A tryptophan sits on a β-strand of the target, a bacterial cold shock domain-containing protein, with a tyrosine and two phenylalanines on nearby strands and lysines in the surrounding loops. The binder facing this patch is a nanobody.

Target sequence: MRLKGKVKWFDSKKGYGFITREDGQGDVFVHWSEVKSEGFKTLVQGEEVEFSLKEDPKGVKAVEVERLAPPASPRPRQQQRPQARSGRGAPRGRR

Starting nanobody: EVQLVESGGGLVQAGGSLRLSCVASGIWDDEDILAWYRQPPGNERDWVATIIGDDTYYADSVKGRFTVSRDNAKNTLYLQMNSLEPEDTATYYCWDYNRQIWGQGTLVTVSS

This is the structural model for those sequences.
């Protein structure tokens, strides 16, 4: 049975996230390995998806996750990352 | 039967703080996905925060003000809520994703 949902969040570094189901039955876990994509296997917050549910010993997860085509064609490589805050190092040398 | 029991809700003035607790009758480990949700009066249930192992994730509306944490030795999930706003008024629910069980909820009311 195929369900529809919207990506709630996805951590591209850890390779997992959650999808909010359109049927109102809550949020479901998704791992990057379940994303059906010929390019990068990642998801973007707010993206609409279609998927099936699979139960395993650790609970229910989304499988065979496919991106739904939005009214516009989104880029598959878009990544949502926090702004990197590399500390600006102090100048070299001792004081 | 595994059950979740929330506590710590109540009435607090805007700008105040509360700490919610959720105690499970089962045993949690680092693979368990635990979360807080809230349901404002007359509205749908909204996601607040999730903890998986040591990784934490927050809804934008609470980021920087709320902190989720867990103590597996006590089978307890916590939500520290700081800088509370009237919009945070809701019934807060603990959720064990892996077992698909919800707590009964604890009411938080933030007055201006």
């Amino acid at each position: 049975m195929r369900l529809k949902g919207k990506v709630k969040w996805f951590d591209s570094k850890k390779g997992y996230g959650f999808i909010t189901r359109e049927d109102g039955q809550g949020d479901v876990f998704v791992h990057w390995s379940e994303v059906k994509s010929e390019g990068f296997k990642t998801l973007v917050q707010g993206e609409e998806v279609e998927f099936s549910l699979k139960e395993d010993p650790k609970g229910v997860k989304a499988v065979e996750v496919e991106r739904l085509a939005p009214p516009a064609s989104p880029r598959p490589r878009q990544q949502q990352r926090p702004q990197a805050r590399s500390g600006r190092g102090a100048p070299r040398g001792r004081r | 039967e595994v059950q979740l029991v929330e506590s710590g809700g109540g009435l607090v003035q805007a700008g105040g703080s509360l700490r919610l607790s959720c105690v499970a009758s089962g045993i949690w480990d680092d693979e368990d996905i635990l979360a807080w949700y809230r349901q404002p009066p007359g509205n749908e249930r909204d996601w607040v925060a999730t903890i998986i192992g040591d990784d934490t994730y927050y809804a934008d509306s609470v980021k920087g003000r709320f902190t989720v944490s867990r103590d597996n030795a006590k089978n307890t999930l916590y939500l520290q809520m700081n800088s509370l706003e009237p919009e945070d008024t809701a019934t807060y629910y603990c959720w064990d994703y892996n077992r698909q069980i919800w707590g009964q909820g604890t009411l938080v009311t933030v007055s201006s």

Numbering runs sequentially along each chain, without an antibody scheme. The structures and binding changes here are computed predictions, and none has been observed experimentally.

That tryptophan is the target's Trp9, and its aromatic companions are Tyr16, Phe18 and Phe29. The nanobody meets them with its three variable loops, CDR1 to CDR3, and part of its framework. Every swap is in the nanobody, and each candidate is made from the running best and compared with it.

## Two tyrosines

In CDR2, Tyr57 rests against the target's Trp9, Asp11 and Tyr16, hydrogen-bonding to the latter two. In CDR3, Tyr97 touches the target's Phe18, Val28, Phe29 and Val60 and hydrogen-bonds to the backbone of the last two. Do Tyr57→Leu and Tyr97→His strengthen binding?

No, predicted binding gets weaker, and the start remains the running best. No reliable bound structure emerges. Leucine cannot hydrogen-bond through its side chain and histidine offers less nonpolar surface, so either could be responsible.

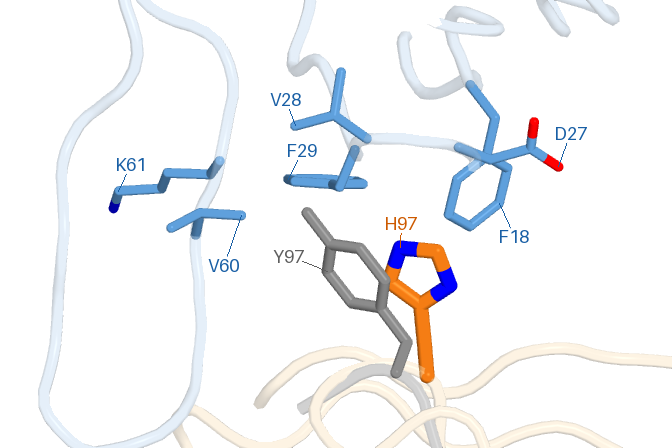
Tyr97→His near the target's Phe18, Val28, Phe29 and Val60, with the old side chain gray, the new one orange and target residues blue. Only one of the repeated predictions is pictured each time, with dashes for its possible hydrogen bonds; a bond that most other predictions lack is treated as absent in the text.

## Positions 55 and 57

Asp55 in CDR2 forms a salt bridge with the target's Lys14 and a hydrogen bond with Tyr16, which Tyr57 also engages. With Asp55→Asn and Tyr57→His, is binding tighter, looser or the same?

Tighter, by prediction, and this becomes the running best. Asn55 hydrogen-bonds to both Lys14 and Tyr16. His57 keeps the tyrosine's packing partners and its bond to Tyr16, but loses the bond to Asp11. Compact polar groups seem to suit this edge, though the contacts alone don't explain the gain.

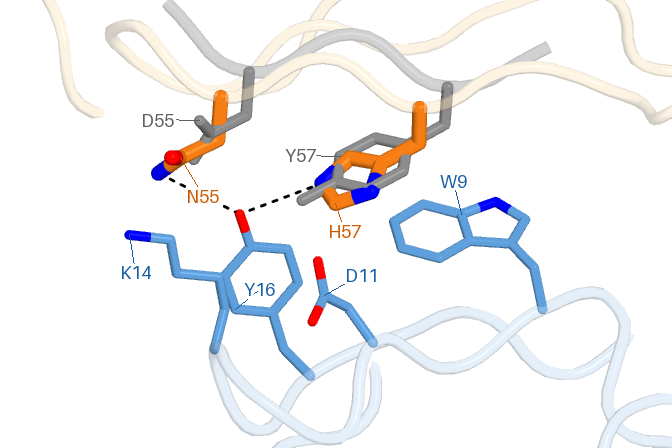
Tyr57→His and Asp55→Asn beside the target's Trp9, Asp11, Lys14 and Tyr16.

## Valine and tryptophan in CDR2

Asn55 and His57 both hydrogen-bond to the target's Tyr16, and Asn55 also holds Lys14. Would you keep or toss Asn55→Val with His57→Trp?

Toss them; predicted binding worsens sharply, and the placement becomes uncertain. Valine gives up the side-chain hydrogen bonds, while tryptophan's double ring may be too bulky beside the target's Trp9.

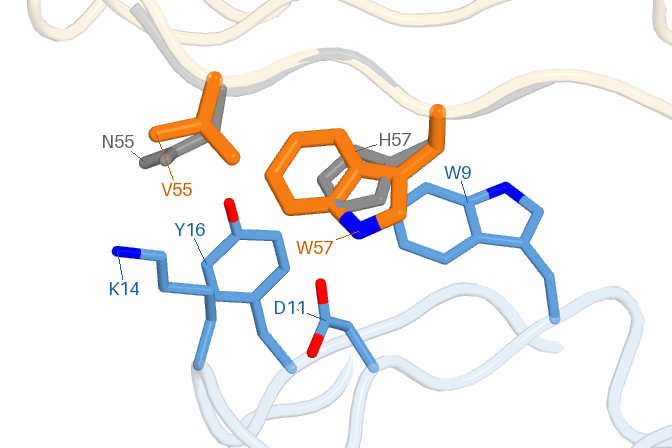
His57→Trp and Asn55→Val, laid onto the earlier pose near the target's Trp9, Lys14 and Tyr16.

## Positions 50 and 98

Thr50 in CDR2 leans on the target's Trp9. Asn98 in CDR3 lies against the target's Lys58 and hydrogen-bonds to its backbone. Are Thr50→Ser and Asn98→Leu predicted to strengthen or weaken binding?

They are predicted to weaken it greatly, and both are dropped. With no dependable structure, we can only infer that losing threonine's methyl group, asparagine's amide, or both is costly.

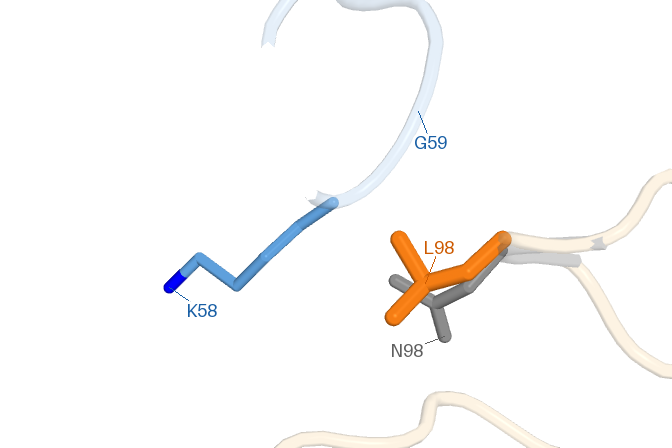
Asn98→Leu, overlaid on the earlier pose beside the target's Lys58 and Gly59.

## Positions 31 and 50

Glu31 in CDR1 touches the target's Lys58, while Thr50 reaches only Trp9. Is Glu31→Asp with Thr50→Met worth making?

Probably, yes. A gain in binding is predicted, and both swaps enter the running best. Asp31 forms a salt bridge with Lys58, and Met50 spans the target's Trp9 and Phe18. Methionine's long, flexible side chain fits well against aromatic rings, but the charge pairing could contribute too.

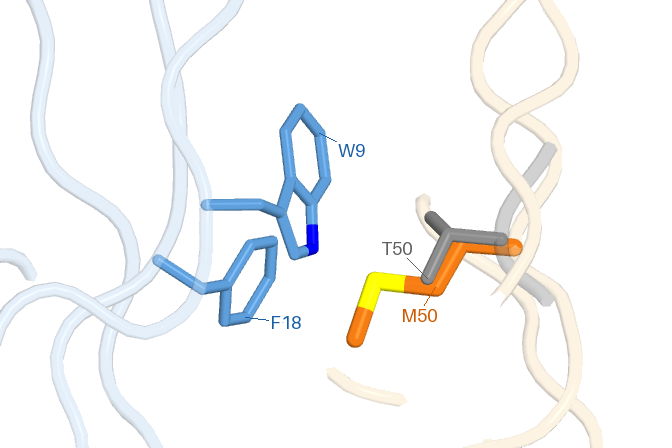
Thr50→Met beside the target's Trp9 and Phe18.

## Positions 29 and 97

Asp29 in CDR1 makes a salt bridge to the target's Lys58. Tyr97 lies against the target's Phe18, Val28 and Phe29, with its backbone-directed hydrogen bonds intact. Do Asp29→Ile and Tyr97→Glu strengthen binding?

No, modelled binding gets much weaker, and neither stays. The complex cannot be placed reliably. Isoleucine removes a charge pair, and glutamate would bring a charge into nonpolar surroundings, where shedding its water is expensive.

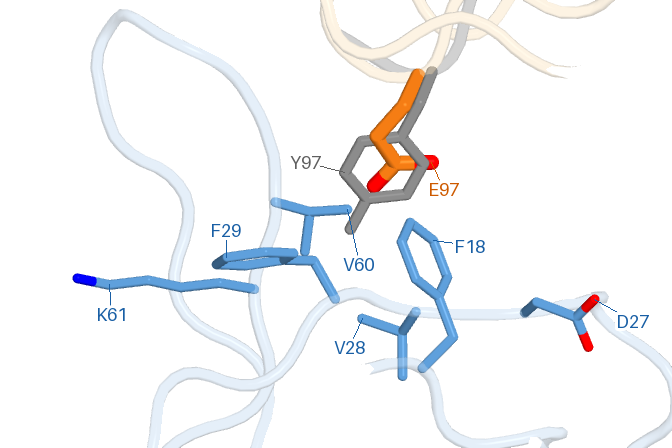
Tyr97→Glu, superimposed on the earlier pose near the target's Phe18, Val28 and Phe29.

## The CDR3 rings

Trp95 contacts the target's Phe18 and Asp27, and Tyr97 shares that phenylalanine. What is your verdict on Trp95→Leu with Tyr97→Ile: tighter, looser or the same?

Far looser, the prediction says, so the pair is discarded. No trustworthy arrangement is found. Both new side chains are hydrophobic, which suggests that greasiness cannot replace the size or flatness of at least one ring.

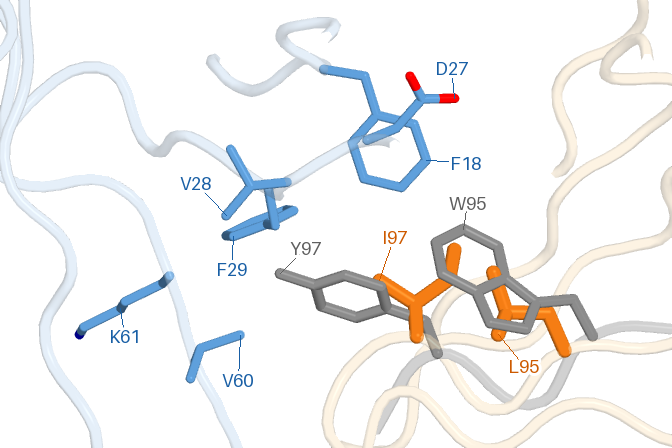
Tyr97→Ile and Trp95→Leu near the target's Phe18, Asp27, Val28 and Phe29.

## Leucine at 33

Ile33 in CDR1 nestles against the target's Phe18 and Phe29. Should we keep or toss Ile33→Leu?

Toss it; expected binding worsens severely, and the binding geometry is left in doubt. Leucine has the same atoms but branches one carbon farther from the backbone. That shape difference may disturb the fit against the rings or the loop's own conformation.

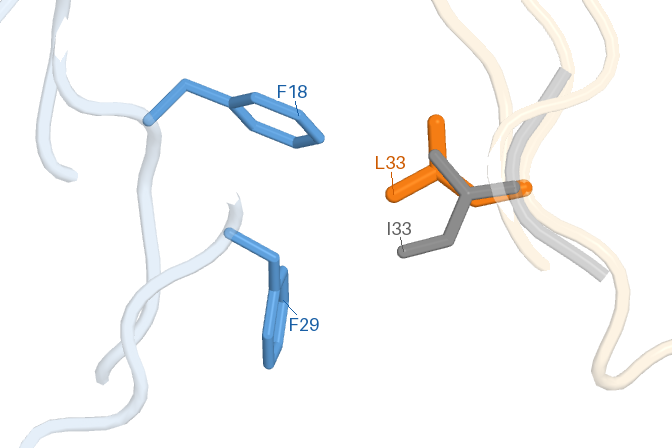
Ile33→Leu, placed on the earlier pose beside the target's Phe18 and Phe29.

## Phenylalanine at 97

Tyr97 packs against the target's Phe18, Val28 and Phe29 and hydrogen-bonds to the backbone of Phe29 and Val60. Is Tyr97→Phe predicted to strengthen or weaken binding?

It is predicted to strengthen it, giving a new running best. Phe97 touches the target's Phe18, Asp27 and Val28 without those hydrogen bonds, and the nanobody shifts. Its Tyr37, Trp47 and Met50 gain packing against the target's Asp27, Phe18 and Tyr16, respectively. Meanwhile, Ile33 leaves Phe18, Trp47 leaves Lys8, and Asn55 loses its bond to Tyr16. Keeping the six-membered ring while removing the hydroxyl may let the whole face settle more favorably.

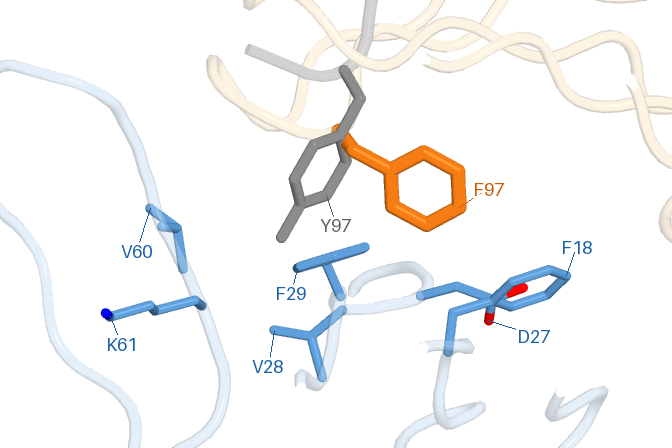
Tyr97→Phe among the target's Phe18, Asp27, Val28 and Phe29.

## Two asparagines

Asn55 hydrogen-bonds to the target's Lys14. Asn98 bonds to the backbone of the target's Lys58 and, through its own backbone, to Val60. Are Asn55→Met and Asn98→Tyr worth making?

Probably not; binding is predicted to fall steeply, and both asparagines stay. Met55 packs against Lys14 and Tyr16, while Tyr98 rests on Lys58 and retains the Val60 link. The hydrogen bonds to both lysines vanish, and the added packing apparently fails to compensate.

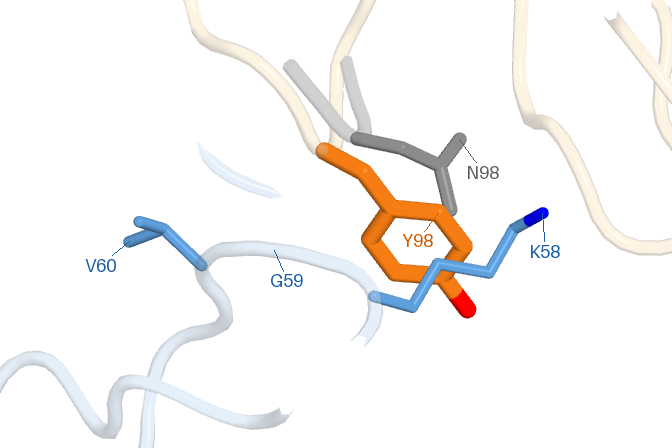
Asn98→Tyr beside the target's Lys58, Gly59 and Val60.

## Phenylalanine at 33

Ile33 now touches only the target's Phe29. Does Ile33→Phe strengthen binding?

No, computed binding gets far weaker, so isoleucine remains. The candidate has no convincing bound position. Pairing two rings sounds attractive, but this result and the leucine one suggest a spot that needs isoleucine's compact shape, branched close to the backbone.

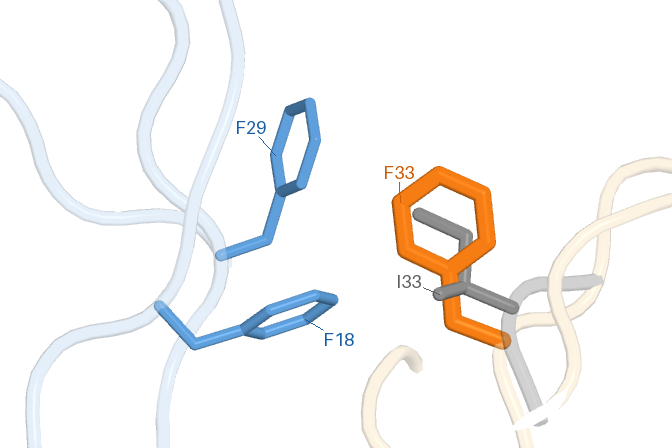
Ile33→Phe next to the target's Phe18 and Phe29.

## Tyrosine at 95

In the running best, Trp95 lies against the target's Gly26. Does Trp95→Tyr leave binding tighter, looser or the same?

Much looser, according to the model, and the swap is set aside. No reliable structure results, and one glycine contact hardly explains such a loss. Tryptophan's broad double ring may also support CDR3 in a way smaller side chains cannot.

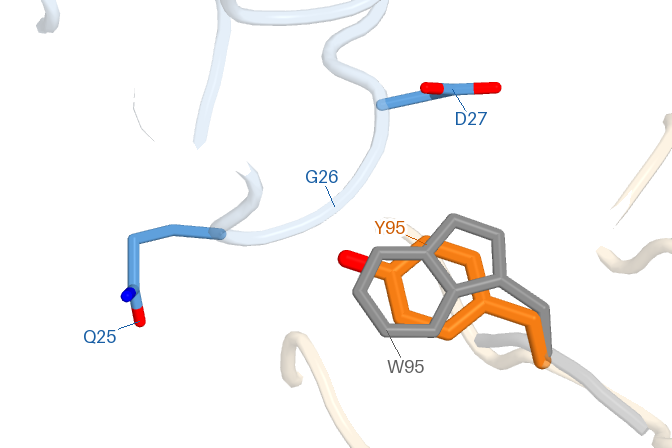
Trp95→Tyr, laid over the earlier pose near the target's Gln25, Gly26 and Asp27.

## Positions 57 and 95

His57 sits against the target's Trp9 and Tyr16 and hydrogen-bonds to the latter, while Trp95 covers Gly26. Would you keep or toss His57→Val with Trp95→Ala?

Toss them; predicted binding drops heavily, with no clear placement. Shrinking Trp95 could account for this, given the tyrosine result, but valine also lacks histidine's ring and hydrogen-bonding ability.

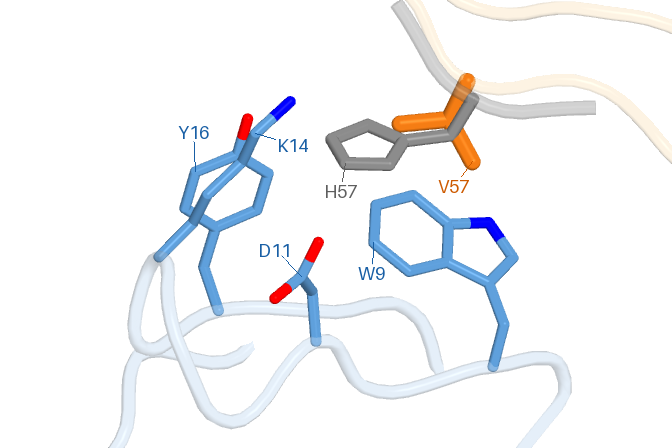
His57→Val near the target's Trp9, Asp11, Lys14 and Tyr16.

## Positions 55 and 97

Asn55 holds the target's Lys14, and Phe97 meets its Phe18, Asp27 and Val28. Are Asn55→Tyr and Phe97→Leu predicted to strengthen or weaken binding?

They are predicted to weaken it drastically, and the running best stands. The structure is too uncertain to read. Tyrosine may crowd the lysine, or leucine may fill the ring's space poorly.

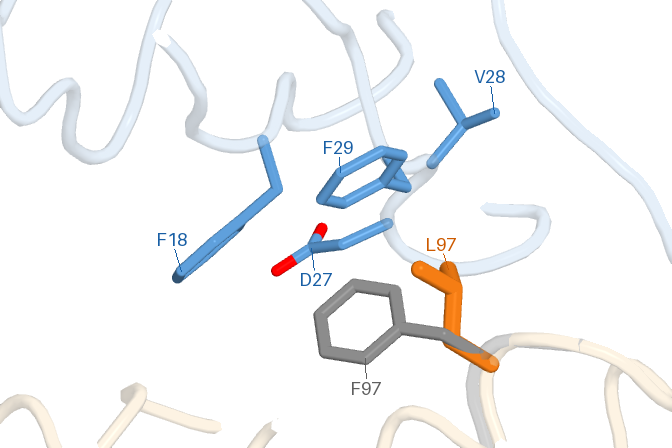
Phe97→Leu, set onto the earlier pose near the target's Phe18, Asp27 and Val28.

## Isoleucine and glycine

Met50 now reaches the target's Trp9, Tyr16 and Phe18, and Asn98 bonds to the target backbone at Lys58 and Val60. Is Met50→Ile with Asn98→Gly worth it?

Probably not; binding is predicted to fall, so neither is carried forward. Ile50 touches only Phe18, and Gly98 keeps just the backbone link to Val60. The nanobody's Trp47 regains the target's Lys8, seemingly too little to offset the shorter reach and missing amide.

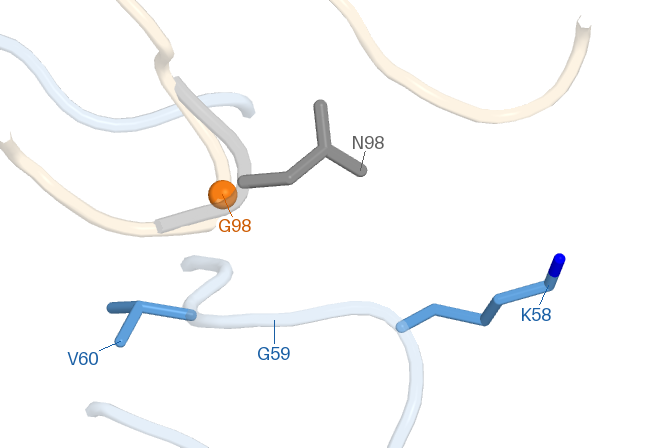
Asn98→Gly alongside the target's Lys58, Gly59 and Val60.

## Lysine at 57

His57 lies against the target's Trp9 and hydrogen-bonds to Tyr16, with Asp11 nearby. Does His57→Lys strengthen binding?

No, expected binding gets much weaker, and histidine is retained. No credible complex forms in the model. Lysine might pair with the aspartate, but it lacks a flat face for the rings and brings positive charge near the target's Lys14.

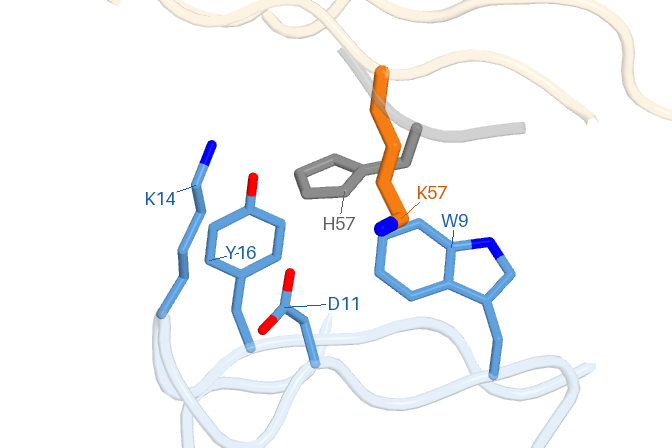
His57→Lys, superimposed on the earlier pose near the target's Trp9, Asp11, Lys14 and Tyr16.

## Positions 33 and 55

Ile33 touches the target's Phe29, and Asn55 hydrogen-bonds to its Lys14. With Ile33→Asn and Asn55→Phe, is binding tighter, looser or the same?

Far looser, by prediction, and both are dropped. The placement is again unreliable. A polar group would face a phenyl ring while a nonpolar ring faces a charged lysine, and either mismatch could be to blame.

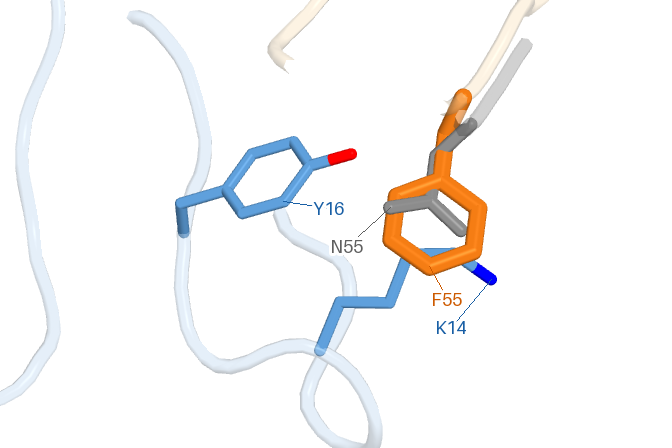
Asn55→Phe beside the target's Lys14 and Tyr16.

## What this target wants

The best design overall carries Glu31→Asp, Thr50→Met, Asp55→Asn, Tyr57→His and Tyr97→Phe. It is predicted to bind far better than the start, with moderate confidence in the modelled interface.

Final nanobody: EVQLVESGGGLVQAGGSLRLSCVASGIWDDDDILAWYRQPPGNERDWVAMIIGDNTHYADSVKGRFTVSRDNAKNTLYLQMNSLEPEDTATYYCWDFNRQIWGQGTLVTVSS

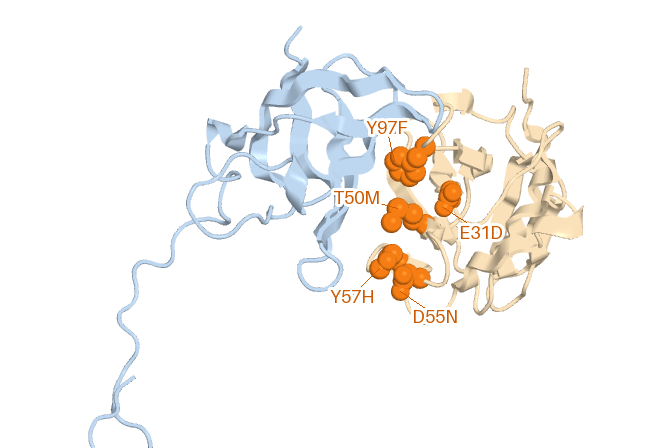
The final complex, with the target pale blue, the nanobody pale orange and side chains that differ from the start as orange spheres.

The predictions favor covering the target's aromatic patch with closely fitted side chains. On the nanobody, that means flexible methionine at 50 across the target's Trp9, Tyr16 and Phe18, phenylalanine at 97 against Phe18 and Val28, and isoleucine at 33 against Phe29. Position 57 appears to need a single ring that can hydrogen-bond to the target's Tyr16, and position 95 favors tryptophan. The unchanged Trp47 and Ile52 complete the nanobody's cover.

Around the rim, the predictions favor small polar groups, with asparagines at 55 and 98 bonding to the target's Lys14 and the backbone of Lys58. The nanobody's Tyr37 and Gln100 also hydrogen-bond to the target's Asp27, and its Asp46 pairs with Lys8. The CDR1 salt bridges to Lys58 are absent from the final model, so they may be dispensable.

The clearest things to avoid, each predicted from a lone swap, are leucine or phenylalanine at 33, tyrosine at 95 and lysine at 57. Paired swaps argue more tentatively against shorter side chains at 50, replacing the six-membered ring at 97, and putting hydrophobic or bulky residues at 55 and 98.